# Reviewing a minibinder against a NigD-like protein

Target, a NigD-like protein from Bacteroides: MRLKALYIILIFLSFISCTGEENSYVYPSVKLEFISAQTNASGKIISLTTDKDATYTVEKDRTDSKLSANALQRIVCNYIATEPADNSQNASAVIYSLIKAVSPTPVKLASGAQMKTDPVDIQSVWLSGRYINMTLQVMLQSKTHLFHFIETNTTIKNGVPSINLTLYHDKNDDVEAYTKIAYLSVPLDKYIQQYPNGFNVSMSIQTFNDGVKTYTFTYPSSII

Starting binder, 64 residues: MTFEEALRKVFEDIPEIQRERLEELIKNKGTIEDYEEFAKDVEGEERFMLLMLLDQKEEHDNKK

Folding the sequences together gives this model.
Amino acid sequence: MRLKALYIILIFLSFISCTGEENSYVYPSVKLEFISAQTNASGKIISLTTDKDATYTVEKDRTDSKLSANALQRIVCNYIATEPADNSQNASAVIYSLIKAVSPTPVKLASGAQMKTDPVDIQSVWLSGRYINMTLQVMLQSKTHLFHFIETNTTIKNGVPSINLTLYHDKNDDVEAYTKIAYLSVPLDKYIQQYPNGFNVSMSIQTFNDGVKTYTFTYPSSII
Amino acid sequence: MTFEEALRKVFEDIPEIQRERLEELIKNKGTIEDYEEFAKDVEGEERFMLLMLLDQKEEHDNKK
């Protein structure tokens, strides 16, 4: 009688173990993040570096993307990071979506070139590590729009360099038929190198209905 | 939560035609490959959310 009762308990425990695995699924997170992707000689992404300088080895790329070889590429992606099993391993990531960000180095407008400030709407603009990241609403139909970050001037205010950028946007006479989100990222690396004691930077953007909007940041970020 | 519960939550706000395809896959115990084929017709966030769930399912199936 006691042996049969123990046998029933053992059978019940085995059944519970199998049922436990059925409920182990986690609802997916849907966050797009601006991030730097390092590629190998084949143009495959091998690592991700966040704007806070966390680095992940890419275990799998579900997008099967081929980017420029041996390059650091600004992207917006959805990924899942996994902490390593032991201290000897790097953190890893799986990529599930990828959008190339527009990320040219700021330049001065070439002599004789026309400044183009065709309007956009602004979803967000923020300083993130060594970048100004932006999400813009662009009205378009079929033509290639050209974006640049133009240094309009640099001044000194109270001994601090102030770099003023304007968004160059040429819609190339495109029809404003529907709205898409454009992802832009301003690399600040040359200013960080030029001004090791810090600087102010502004981004001025022509909008459809609210004139020119100017966003001003202090680098390094002041955290109070 | 179960795989089916997570799938239905991901796709709670999709077009009726896609919901009907998804429910048919669930009813017929679709394979990972069947769901990857469905994913090709899904746009936006739901597509990569599905791929995340399929990676969880693959991991779950490999823990036999």

The site combines a loop segment of the target, including Y25, V26, Y27, P28, S29 and V30, with strand residues N78, I80 and Y96. Basic K60 and R62 lie in another target loop. The binder meets this surface mainly through helices 1 and 4.

All structures and binding changes here come from computational modelling, not measurement. Each trial is compared with the parent, the best design up to that point.

## 1. E36K and M52I

Binder E36, in helix 3, forms a salt bridge with target R62, while M52, in helix 4, rests against target P28, I80 and Y96. The pair of replacements is predicted to impair binding and is dropped. I52 keeps the same neighbours, but K36 puts a positive charge beside R62. Repulsion is a plausible cause, though neither replacement is isolated.

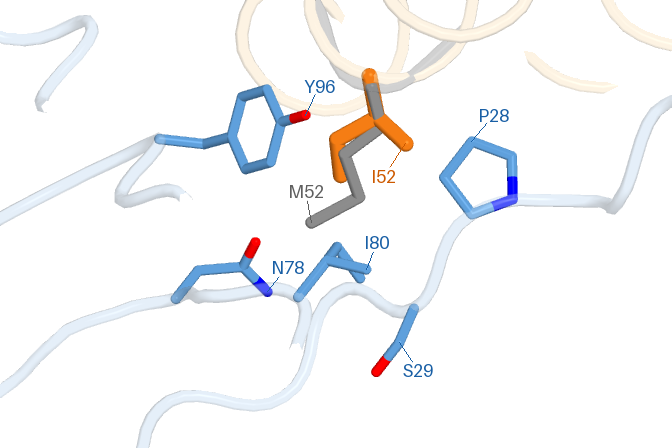
M52I near target P28, I80 and Y96, with the old side chain gray, the new one orange and target residues blue. These views use one predicted model apiece and draw its polar contacts as dashes; the description keeps to bonds found in a majority of the models.

## 2. F48A

Binder F48, in helix 4, lies against target V30, N78, Y96 and S97. Predicted affinity increases with alanine, making this the new parent. A48 touches only Y96, and binder H60 loses its hydrogen bond to the target E21 backbone. Lost contacts do not explain a gain; perhaps the ring is too bulky for this partly polar patch.

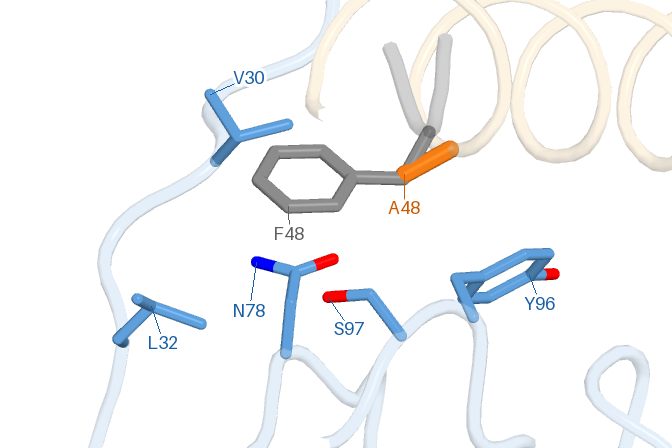
F48A beside target V30, N78, Y96 and S97.

## 3. V10T and E36Q

Binder V10, in helix 1, contacts target Y27 and P28, and E36 pairs with target R62. Together the replacements are predicted to destabilize the complex, so the parent stays. Both new side chains only graze those partners. Either a polar hydroxyl at a hydrophobic contact or the missing charge could be responsible.

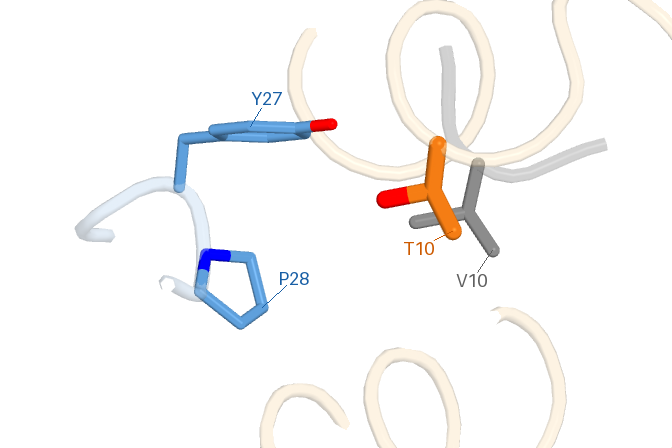
V10T next to target Y27 and P28.

## 4. V10I and H60K

Binder V10 sits against target Y27 and P28, and H60, in helix 4, against target Y25. The variant scores above the parent, and both replacements are carried forward. I10 keeps the same partners with a larger hydrophobic group. Binder K60 still meets Y25 and adds hydrogen bonds to the side chain and backbone of target S24. Lysine's reach probably suits this loop, but the credit cannot be divided.

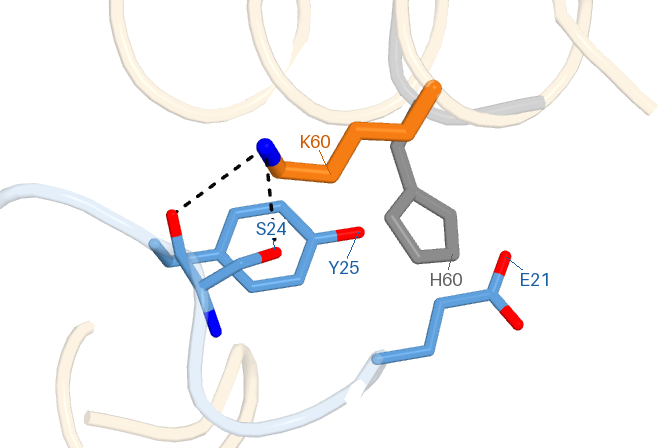
H60K with target E21, S24 and Y25.

## 5. K64M

The binder's last residue, K64, only brushes target E21. Predicted binding is essentially unchanged with methionine, and the parent stands. M64 is equally peripheral, apparently finding no hydrophobic surface to use.

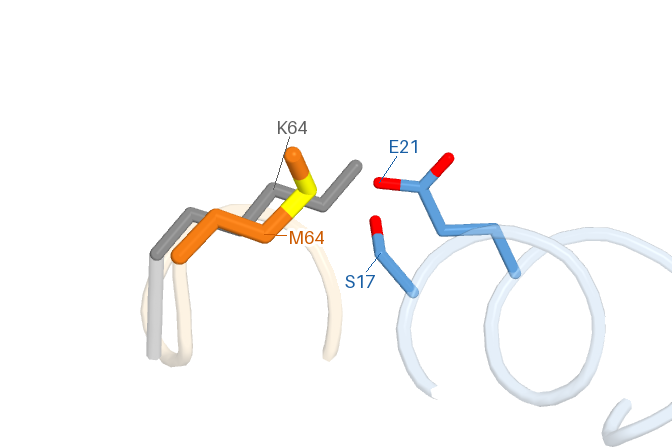
K64M near target S17 and E21.

## 6. M52Q

Binder M52 lies among target P28, I80 and Y96. Glutamine is predicted to stabilize the complex and joins the parent. Q52 preserves those contacts while hydrogen bonding to target N78 and the backbone of target S29. The likely advantage is a side chain of similar length whose amide satisfies polar groups beside the hydrophobic surface.

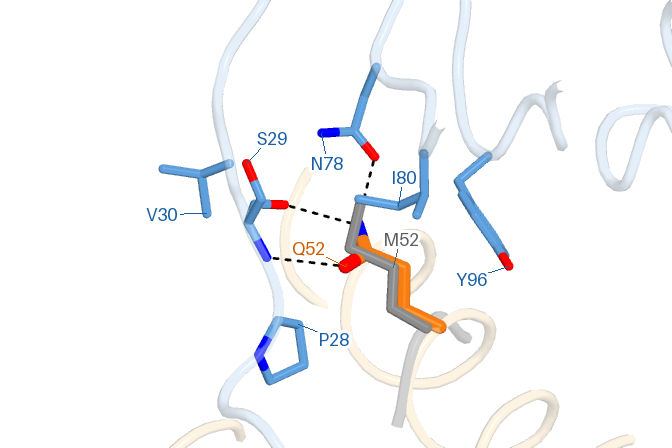
M52Q among target P28, S29, N78, I80 and Y96.

## 7. K64R

In the current parent, binder K64 forms a salt bridge with target E21. Arginine scores about level and is not adopted. R64 hardly reaches E21 despite retaining the charge, suggesting that this terminal pairing contributes little.

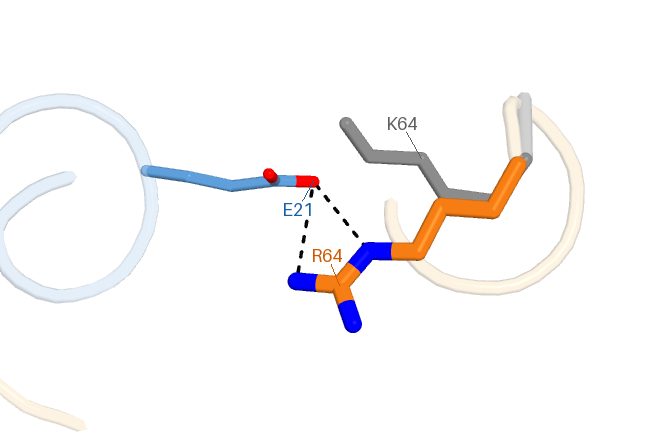
K64R and target E21.

## 8. L53M

Binder L53, in helix 4, leans on target Y25. Predicted affinity holds steady with methionine, so leucine remains. M53 reaches target P28 as well as Y25, but the added contact brings no evident benefit.

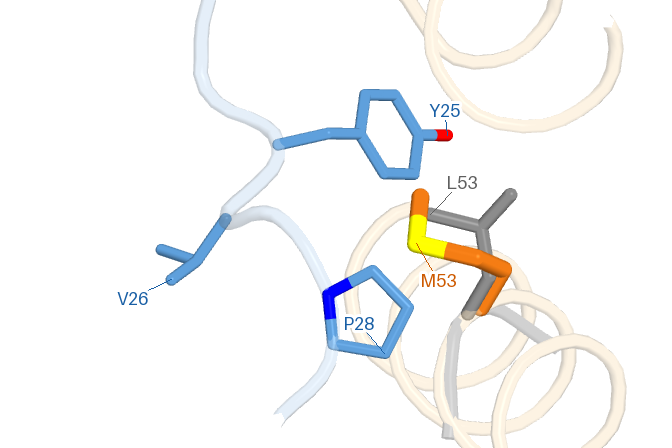
L53M beside target Y25, V26 and P28.

## 9. K64E

This replacement reverses the charge of binder K64, the partner of target E21. The model sees no appreciable change in binding, and the parent is retained. E64 makes only marginal contact with E21. A flexible chain end can probably keep like charges apart.

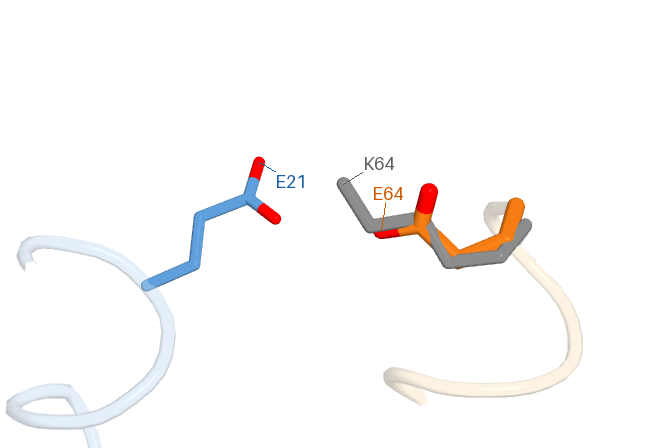
K64E and target E21.

## 10. A6I, I14S, V42I and M49L

Binder A6, in helix 1, skims target Y27, while M49, in helix 4, contacts target Y27, P28 and V30. Binder loop residues I14 and V42 have no lasting target contact. The combination is predicted to improve binding and becomes the parent.

I6 now lies along target Y25, V26, Y27 and P28, although binder M1 loses Y27. L49 keeps methionine's partners, and S14 and I42 still make no stable contact. Better hydrophobic coverage by I6 is the most visible explanation, but any of the replacements could contribute.

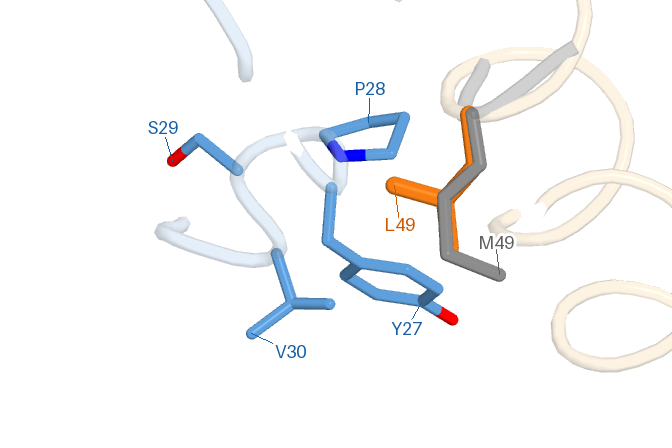
M49L against target Y27, P28 and V30.

## 11. Q52Y and K57R

Binder Q52 hydrogen bonds to target S29 and N78, and K57, in helix 4, rests on target Y25. Predicted affinity decreases sharply, and both replacements are discarded. R57 keeps Y25. Y52 still touches target P28, I80 and Y96 but loses the hydrogen bonds, and binder I6 slips off P28. Losing the amide seems the likelier cause, though it is not tested alone.

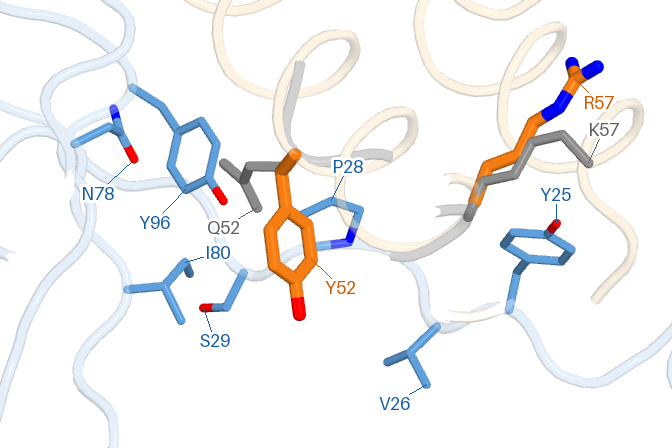
Q52Y and K57R with target Y25, P28, S29, N78, I80 and Y96.

## 12. Q52R and K64Y

Binder Q52 links target S29 and N78, while K64 pairs with target E21. This variant scores far below the parent and is set aside. R52 keeps the N78 hydrogen bond but loses the one to S29, and Y64 scarcely contacts E21. Given the earlier tolerance at 64, suspicion falls on the long, charged arginine. Reaching N78 is apparently not enough.

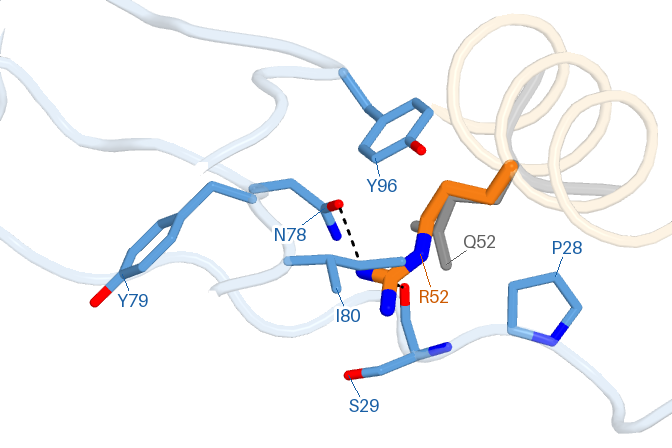
R52, from the replacement Q52R, among target P28, S29, N78, I80 and Y96.

## 13. Q56V

Binder Q56, in helix 4, touches target Y25 and V26 and hydrogen bonds to the V26 backbone. Valine leaves predicted binding about the same and is not carried forward. V56 retains only Y25, while binder R47 gains a hydrogen bond to the target R62 backbone. That may compensate, or the V26 bond may matter little.

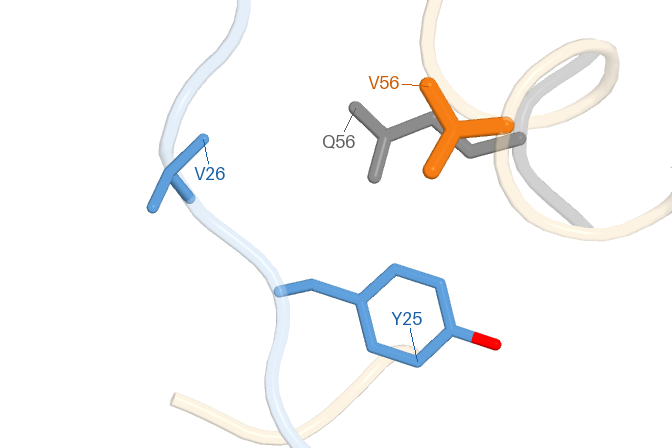
Q56V beside target Y25 and V26.

## 14. D55I

Binder D55, in helix 4, forms salt bridges with target K60 and R62, and both touches and hydrogen bonds to target Y96. Isoleucine is predicted to destabilize the complex severely, so aspartate stays. I55 keeps only nonpolar contact with Y96, and a new salt bridge from binder E58 to R62 does not make up the loss. This single replacement suggests that the basic patch needs a well-placed carboxylate.

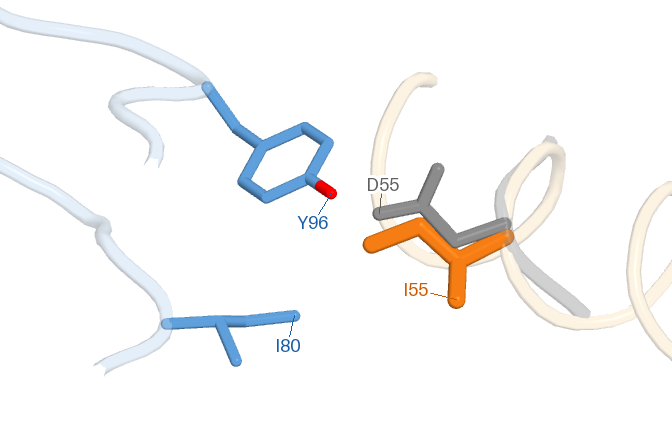
D55I near target I80 and Y96, with the old binder laid onto the new pose.

## 15. I6A and Q52L

Binder I6 covers target Y25 through P28, and Q52 bonds to target S29 and N78. A large decrease in predicted affinity follows, leaving the parent in place. A6 barely reaches Y27, while L52 loses the hydrogen bonds and contact with target I80. Reduced packing and lost polar pairing may both contribute.

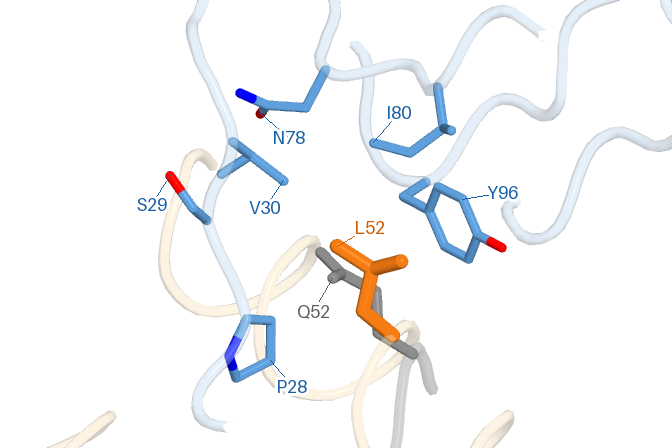
Q52L among target P28, S29, N78, I80 and Y96.

## 16. K9Q

Binder K9, in helix 1, lies against target Y27. Glutamine makes little difference to predicted binding, and lysine is kept. Q9 has only glancing contact with the ring, so this interaction appears dispensable.

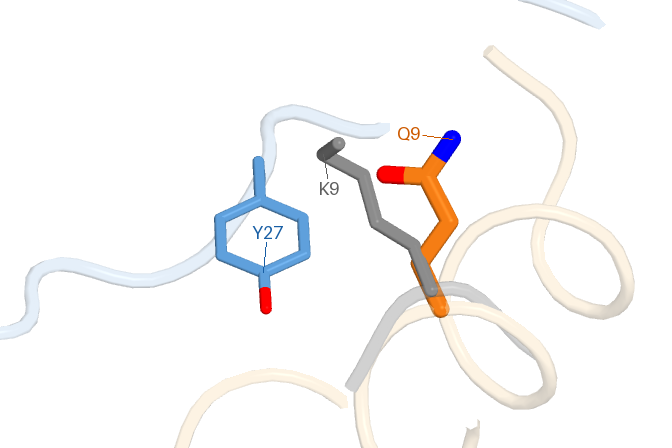
K9Q next to target Y27.

## 17. E36Q

Binder E36 pairs with target R62 and is now replaced alone. The variant scores on a par with the parent, which is retained. Q36 has no persistent target contact, so this salt bridge seems optional. That points toward V10T as the liability in trial 3, although the parent then was different.

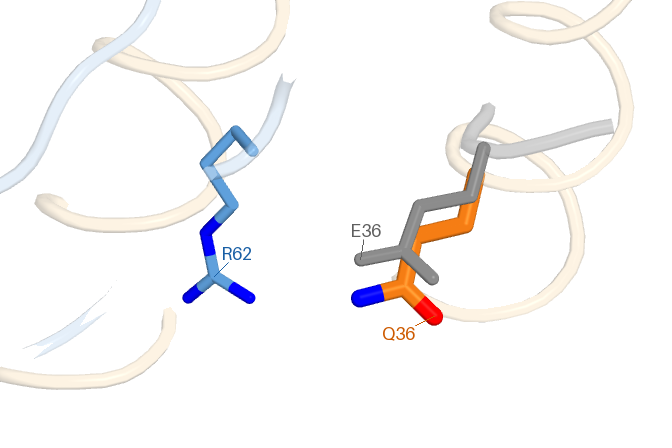
E36Q and target R62.

## 18. I10V and Q52P

Binder I10 contacts target Y27, and Q52 hydrogen bonds to target S29 and N78. The replacements are predicted to impair binding greatly and are not kept. V10 still meets Y27. P52 remains against target P28, I80 and Y96 but loses the hydrogen bonds. Proline may also distort helix 4, making it the stronger suspect.

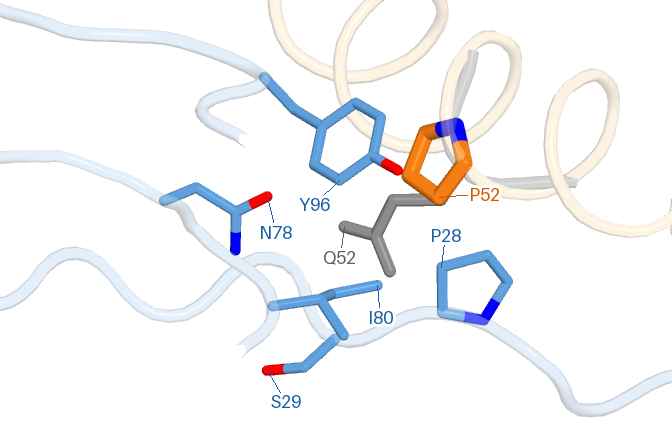
Q52P among target P28, S29, N78, I80 and Y96.

## The resulting design

The best design is the parent established in trial 10: MTFEEILRKIFEDSPEIQRERLEELIKNKGTIEDYEEFAKDIEGEERALLLQLLDQKEEKDNKK

It carries A6I, V10I, I14S, V42I, F48A, M49L, M52Q and H60K. Its predicted binding is far better than the starting design's, and its interface is modelled with confidence.

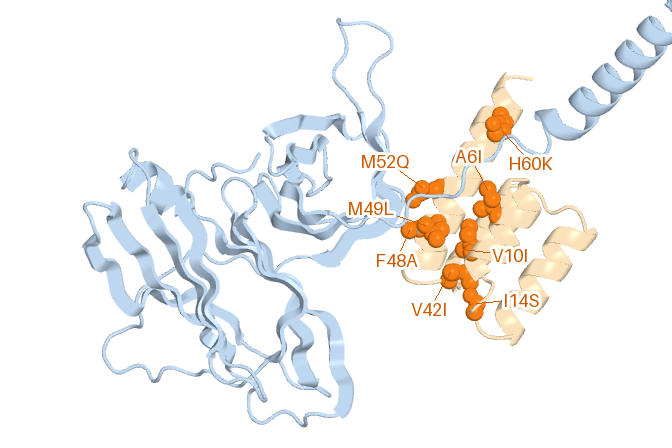
The final complex, with the target pale blue, the binder pale orange and side chains that differ from the start as orange spheres.

## What this target wants

The predictions most clearly favor two polar anchors on binder helix 4. Aspartate at 55 engages target K60, R62 and Y96. Glutamine at 52 fits among target P28, I80 and Y96 while bonding to S29 and N78. It outperforms methionine directly, and every later variant that replaces it fares far worse, though always with a second replacement present.

Around these anchors, the predictions favor a small residue at binder 48 and aliphatic side chains at 6, 10 and 49 against the target loop around Y27. Lysine at binder 60 reaches target S24. Apart from 48, these preferences rest on combined replacements. Binder positions 9, 53, 56 and 64 tolerate the single replacements tried, as does 36 when its charge is neutralized.

The predictions argue against a hydrophobic residue at 55, phenylalanine at 48 and giving up the amide at 52. More tentatively, they disfavor a polar residue at 10 and a positive charge at 36, facing target R62.